The starting design was a 125-residue nanobody directed at the molybdopterin synthase sulfur carrier subunit from Paenibacillus. It sat with CDR2 against a largely hydrophobic patch of target strands and loops, while CDR1 and CDR3 reached the target's C-terminal tail.

Target sequence: MQLRIQLFAGLTEQIGASTIDVSITDRDTELTSAGLMRLLSQKYPQAASLLASSFVAVNQAYADQEQRIHEGDEIAVIPPVSGG

Starting binder sequence: QVQLVESGGGSVQAGGSLRLSCAASGSISSIRTMGWFRQAPGKEREGVAALIIDINFPYYANSVKGRFTVSLDNAKNTVYLQMNSLKPEDTALYYCAAGLRTSKDPPKESEYAYWGQGTQVTVSA

Predicted complex (target, then binder):
Amino acid sequence: MQLRIQLFAGLTEQIGASTIDVSITDRDTELTSAGLMRLLSQKYPQAASLLASSFVAVNQAYADQEQRIHEGDEIAVIPPVSGG
Amino acid sequence: QVQLVESGGGSVQAGGSLRLSCAASGSISSIRTMGWFRQAPGKEREGVAALIIDINFPYYANSVKGRFTVSLDNAKNTVYLQMNSLKPEDTALYYCAAGLRTSKDPPKESEYAYWGQGTQVTVSA
Repeated sequence: MQLRIQLFAGLTEQIGASTIDVSITDRDTELTSAGLMRLLSQKYPQAASLLASSFVAVNQAYADQEQRIHEGDEIAVIPPVSGG
Repeated sequence: QVQLVESGGGSVQAGGSLRLSCAASGSISSIRTMGWFRQAPGKEREGVAALIIDINFPYYANSVKGRFTVSLDNAKNTVYLQMNSLKPEDTALYYCAAGLRTSKDPPKESEYAYWGQGTQVTVSA
């Protein structure tokens, strides 16, 4: 399963890209939003703290931790945003 | 202090469209999120749509995704909710709300510090 993930704000700075591609093996085909965030934290440990404070949107809808992720979904990970 | 004033509510037949407006005034530079909530009679108030202003990112409840669009007019400090393909179940009092930060659980009402008075939307079959 191949996923494209849009990143914002501090996540783009910590990970070094605004869009990332993640390949999920067949053993991970029933991926949830929580599962995705665990994989991202493992792949990008420099961003793990900010990822823990971030939420996921799937196809422009808020995704709770149990939301299923499928190939072709529009995925965004949005960190806390503050002014200044 | 932030003041929020909704307008644009009314009655429409199913399949119709309405556009709600939320004009913000006061200390608006501190606002990070603008959201729309609705409450149908006898129901809990629910999040409908929101816009994270600094990154211009909209998101929606699944029940309205593809039918409703949130947008911002910076020149007028006004957030809009364009509601298309309206259904009788969209009938509710619609509230505009403003938050001073984003969080990892943004659908919650507790994330919003300022609220408008509400504008009624009625969709007849």

All structures and changes in binding were computed rather than measured. Numbering is sequential along each chain and follows no antibody scheme.

In CDR2, binder Phe57 lay against target Phe8, Ala57, Ala76 and Ile78, with binder Ile55 sharing part of that patch. Binder Tyr59 and Pro106 both met target Phe55 and Tyr62. At the tail, binder Arg32 rested on target Ser82 and Gly83, and binder Thr102 hydrogen-bonded to the backbone of target Val81. This design was the first running best.

The candidate with T102S/P107F was a weaker predicted hit than the running best. In CDR3, Thr102 had bonded to target Val81 and Pro107 had touched target Tyr62. Serine keeps the hydroxyl but drops a methyl, while phenylalanine adds bulk and releases proline's backbone constraint. No reliable pose emerged to show which mattered.

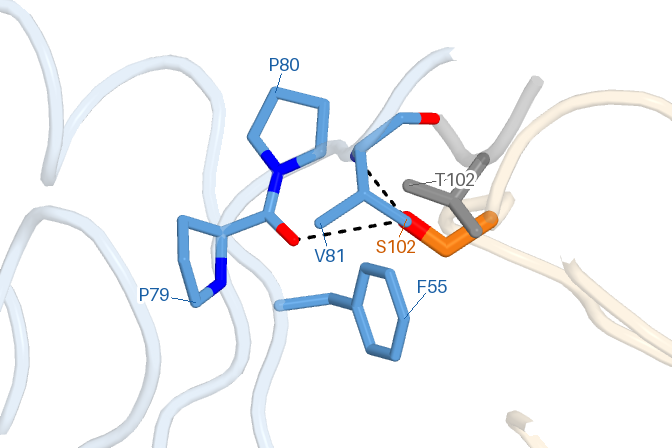
T102S is shown near target Pro80 and Val81, with the old side chain gray, the new one orange and target residues blue. The close-ups each come from a single predicted structure, whose polar contacts are dashed; the text follows the consensus of the predictions, so the two can differ.

With F57H/Y59W installed, the binder was predicted to be far inferior. Its placement was uncertain, but polar histidine may have suited the patch around target Phe8 and Ile78 poorly, or tryptophan may have crowded target Phe55 and Tyr62.

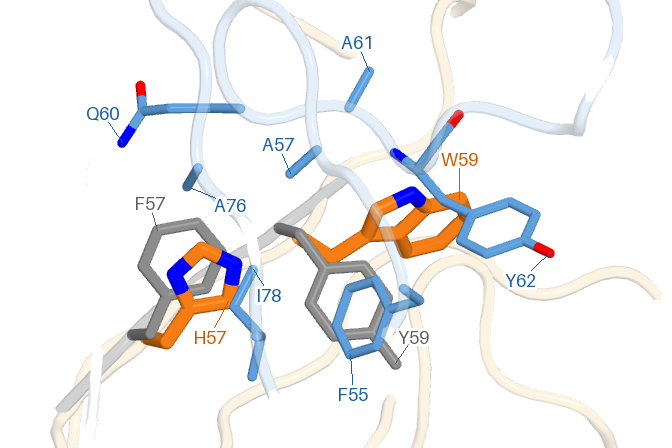
F57H/Y59W is overlaid on the earlier pose, near target Phe55, Tyr62 and Ile78.

R32Y/P107G disfavored modelled binding. The edits replaced a flexible, charged side chain at target Ser82 and Gly83 and removed the proline ring at target Tyr62. Glycine may have loosened CDR3, though there was no dependable structure to check.

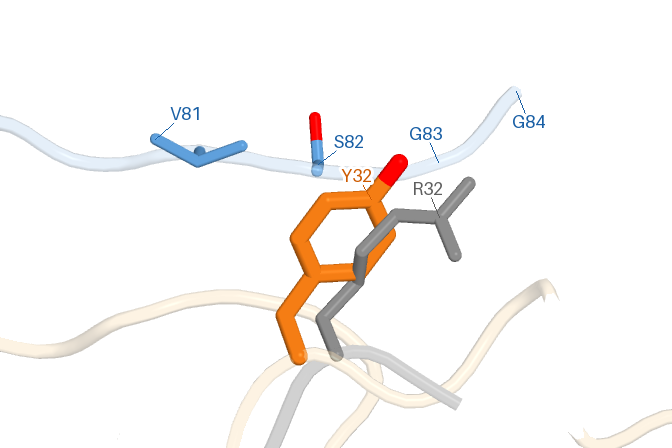
R32Y appears beside the target tail, Val81 to Gly84.

The candidate carrying T102D was a weaker computed hit and could not be placed reliably. Charged aspartate cannot donate a side-chain hydrogen bond as threonine can, which may have cost the link to the backbone of target Val81.

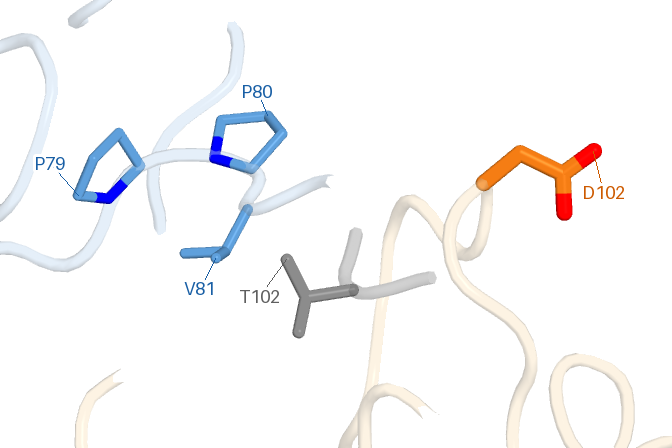
T102D is overlaid on the earlier pose, near target Pro79, Pro80 and Val81.

With R32G in place, the binder was expected to be inferior, and its pose was unresolved. Glycine left no side chain to lean on target Ser82 and Gly83, suggesting that this CDR1 position needed some bulk.

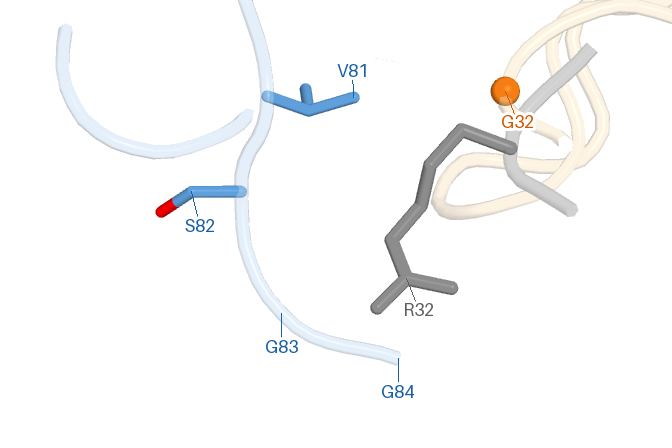
R32G is shown beside target Ser82 and Gly83.

F57W/Y59F strongly disfavored predicted binding. Both positions stayed aromatic, so rings alone were not enough. Tryptophan may have fitted poorly by target Phe8 and Ala76, or the hydroxyl of binder Tyr59 may have been missed, but no trustworthy pose was available.

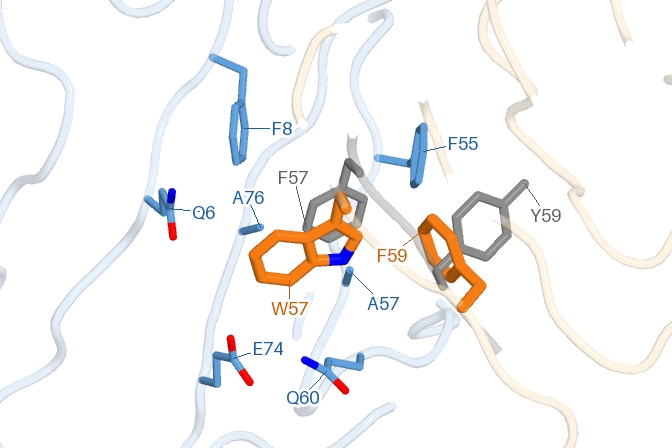
F57W/Y59F appears among target Phe8, Phe55, Gln60 and Ala76.

The binder with P106H was a comparable hit in the predictions, and the edit was not kept. Pro106 had nestled against target Phe55 and Tyr62, whereas histidine made a backbone hydrogen bond to that tyrosine. Binder Lys65 gained a bond to the backbone of target Asn59, but binder Asp105 lost its bond to target Tyr62, and binder Tyr60 its packing against target Gln60. These changes may have cancelled out.

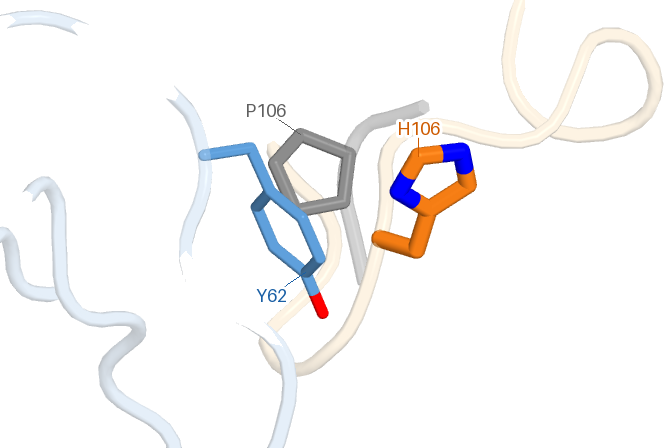
P106H is shown at target Tyr62, with the old binder overlaid on the new pose.

With F57L installed, the binder was computed to be much inferior and had no settled pose. This edit isolated position 57. Leucine is hydrophobic but shorter and not flat, so the patch of target Phe8, Ala57, Ala76 and Ile78 apparently demanded a particular reach or shape.

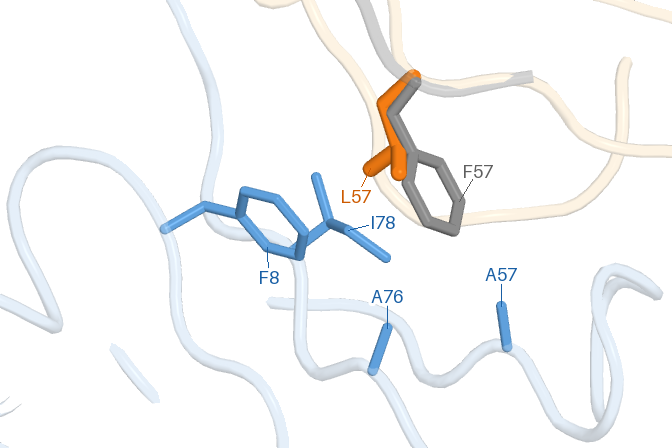
F57L is overlaid on the earlier pose, among target Phe8, Ala57, Ala76 and Ile78.

F57Y/Y59L favored predicted binding, and this candidate replaced the starting design as the running best. Tyr57 kept the phenylalanine's contacts and added target Gln60, a plausible neighbor for a ring with a polar tip. Leu59 stayed on target Phe55 while trading Tyr62 for Gln60, and binder Thr102 settled against target Val81. Neither edit could be credited alone.

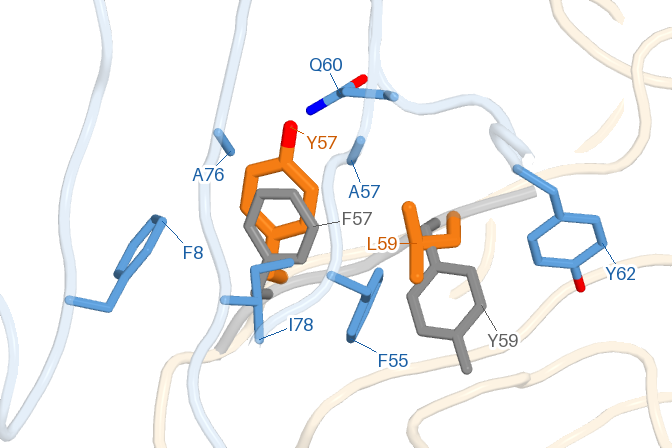
F57Y/Y59L appears among target Phe8, Phe55, Gln60 and Tyr62.

The candidate with Y57R/P106G was modelled as a comparable hit and was not carried forward. Of the tyrosine's contacts, Arg57 kept only target Phe8, but it hydrogen-bonded to target Gln6 and formed a salt bridge with target Glu74. Gly106 only grazed target Phe55 and Tyr62, while binder residues 100 to 102 gained contacts along the tail. New polar bonds may have offset the lost packing.

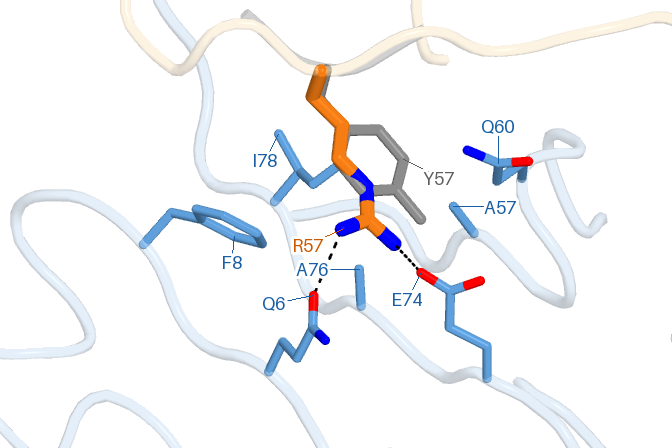
Y57R is shown with target Gln6, Phe8 and Glu74.

With I55Y/P58V installed, the binder was predicted to be far superior and became the running best. Tyr55 retained isoleucine's contacts with target Phe8 and Ile78, extended to Ala9, Pro79 and Val81, and hydrogen-bonded to the Pro79 backbone. Binder Pro58 had scarcely reached target Gln60, whereas Val58 made a backbone hydrogen bond to it, perhaps because valine has the amide hydrogen that proline lacks. Binder Thr102 and Lys104 also gained bonds to the backbones of target Val81 and Ala52, respectively. Either edit, or both, could have driven the gain.

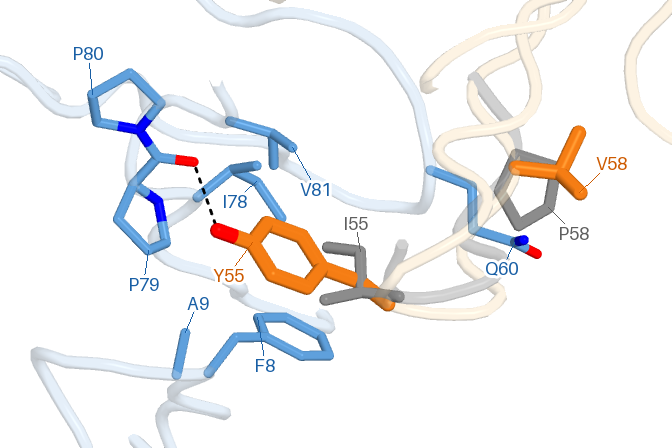
I55Y/P58V appears with target Phe8, Ala9, Gln60, Pro79 and Val81.

L100F/T102E in CDR3 disfavored computed binding. Leu100 had by then formed a backbone pairing with target Gly83, but Phe100 made no lasting contact. Glu102 lay against target Pro80 and Val81 and kept the backbone pairing with Val81, yet lost threonine's additional bond. Binder Lys104 also let go of target Ala52 and Ser53, suggesting a looser loop overall.

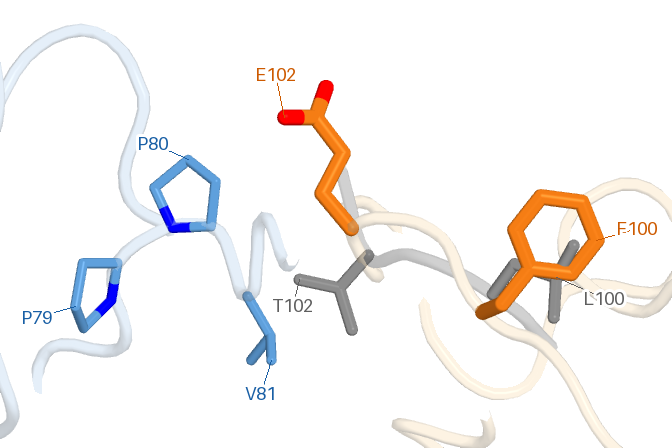
L100F/T102E is shown near target Pro79, Pro80 and Val81.

The binder with L59Y/D105R was a weaker predicted hit than the running best. Position 59 kept target Phe55 and exchanged Ala61 for Gln60, while Arg105 leaned on target Tyr62, which aspartate had only brushed. These contacts did not explain the decline.

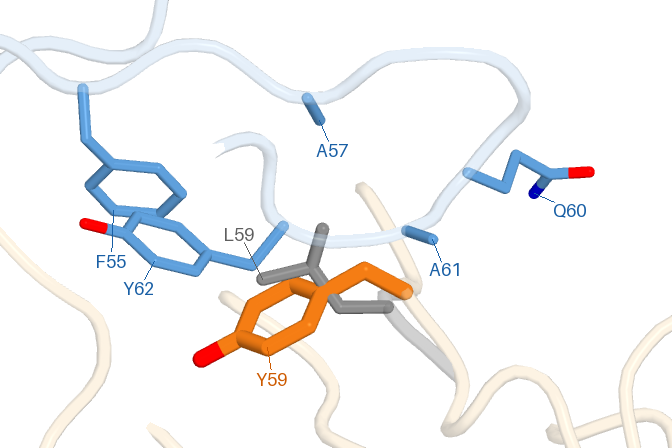
L59Y appears with target Phe55, Gln60 and Ala61.

With R32V in place, the binder was expected to be superior, and it became the running best. Arginine had been touching target Val81 and Gly83, and valine touched Val81 and Ser82. A compact nonpolar side chain may have suited target Val81 while giving up less freedom on binding. The gain came despite binder Asp54 losing contact with target Val81, and binder Pro106 with target Phe55.

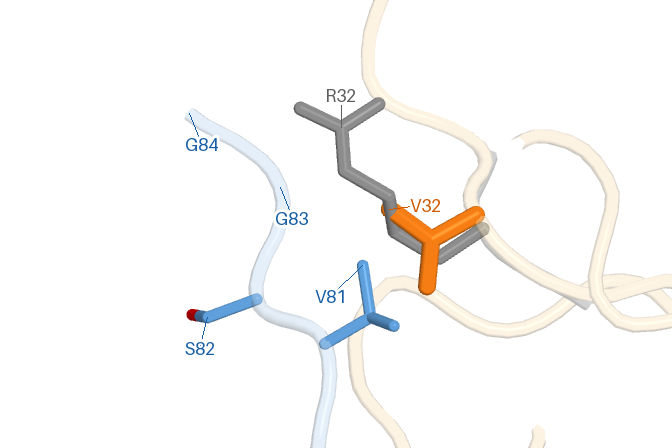
R32V is shown beside target Val81, Ser82 and Gly83.

T102D, made on this newer background, strongly disfavored modelled binding. Aspartate bonded to target Ser82 but gave up threonine's hydrogen bonds to Val81. Binder Leu100 lost its bond to target Gly83, and binder Lys104 its hold on target Ala52 and Ser53. CDR3 had probably shifted along the tail, and new packing elsewhere did not compensate.

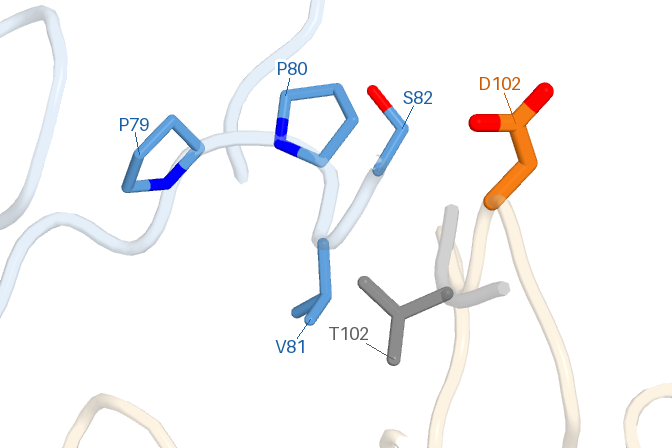
T102D appears beside target Pro80, Val81 and Ser82.

The candidate with I52D/Y57E was a far weaker computed hit, with no reliable pose. Ile52 had lightly touched target Phe55, Ile78 and Val81, and Tyr57 had covered the patch around target Phe8. Burying carboxylates in such nonpolar surroundings was probably costly.

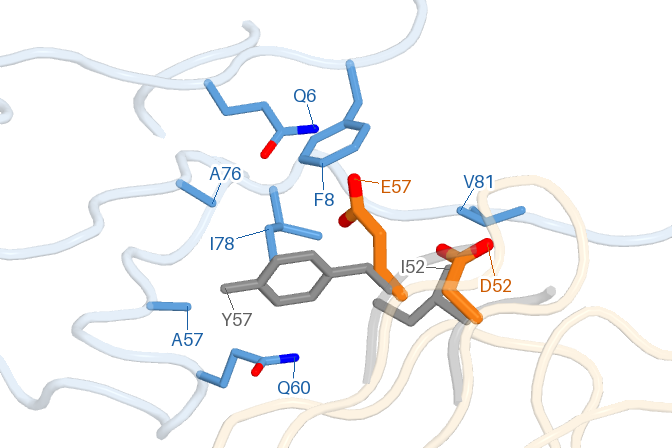
I52D/Y57E is overlaid on the earlier pose, near target Phe8, Ile78 and Val81.

With V32I/L59I installed, the binder was predicted to be inferior. Both side chains kept their partners, with Ile32 adding target Gly83 and Ile59 adding target Tyr62. Binder Lys104, however, lost its backbone hydrogen bond to that tyrosine, so the extra contact may have amounted to crowding.

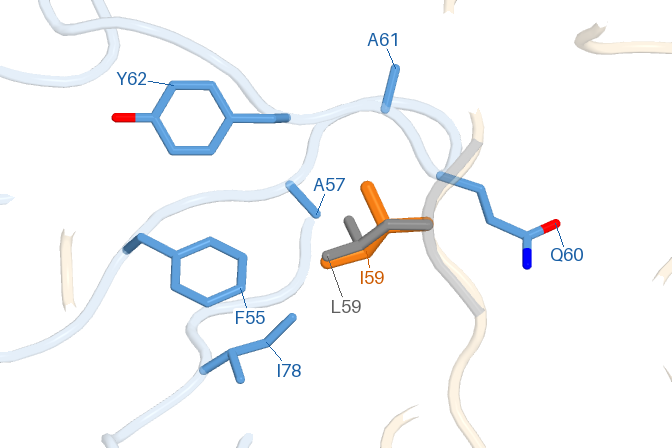
L59I is shown with target Phe55, Ala61 and Tyr62.

The best design overall carried R32V/I55Y/F57Y/P58V/Y59L. It was predicted to bind far better than the start, with a confidently modelled interface.

Final binder sequence: QVQLVESGGGSVQAGGSLRLSCAASGSISSIVTMGWFRQAPGKEREGVAALIIDYNYVLYANSVKGRFTVSLDNAKNTVYLQMNSLKPEDTALYYCAAGLRTSKDPPKESEYAYWGQGTQVTVSA

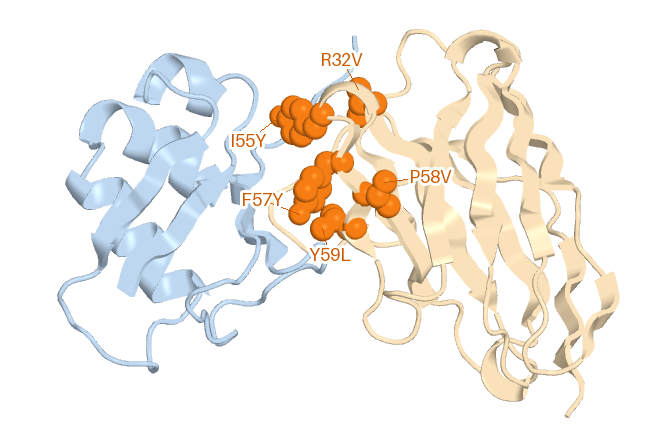
The whole final complex is shown with the target pale blue, the binder pale orange and the side chains changed from the start as orange spheres.

For this target, the predictions favored a CDR2 that covered the patch around target Phe8 and Ile78, with tyrosines at binder positions 55 and 57, valine at 58 bonding through its backbone to target Gln60, and leucine at 59 against target Phe55. These residues arrived in pairs, so their separate contributions remained uncertain. Position 57 also tolerated arginine reaching target Glu74, at least alongside P106G. At the target's tail, the predictions favored a compact valine at binder position 32, threonine at 102, and intact CDR3 backbone bonds to target Val81 and Gly83.

They disfavored leucine at binder position 57, glycine at 32 and aspartate at 102. Paired edits also cautioned against histidine or tryptophan at 57, acidic side chains facing the hydrophobic patch, and changes that pulled binder Lys104 from its partners.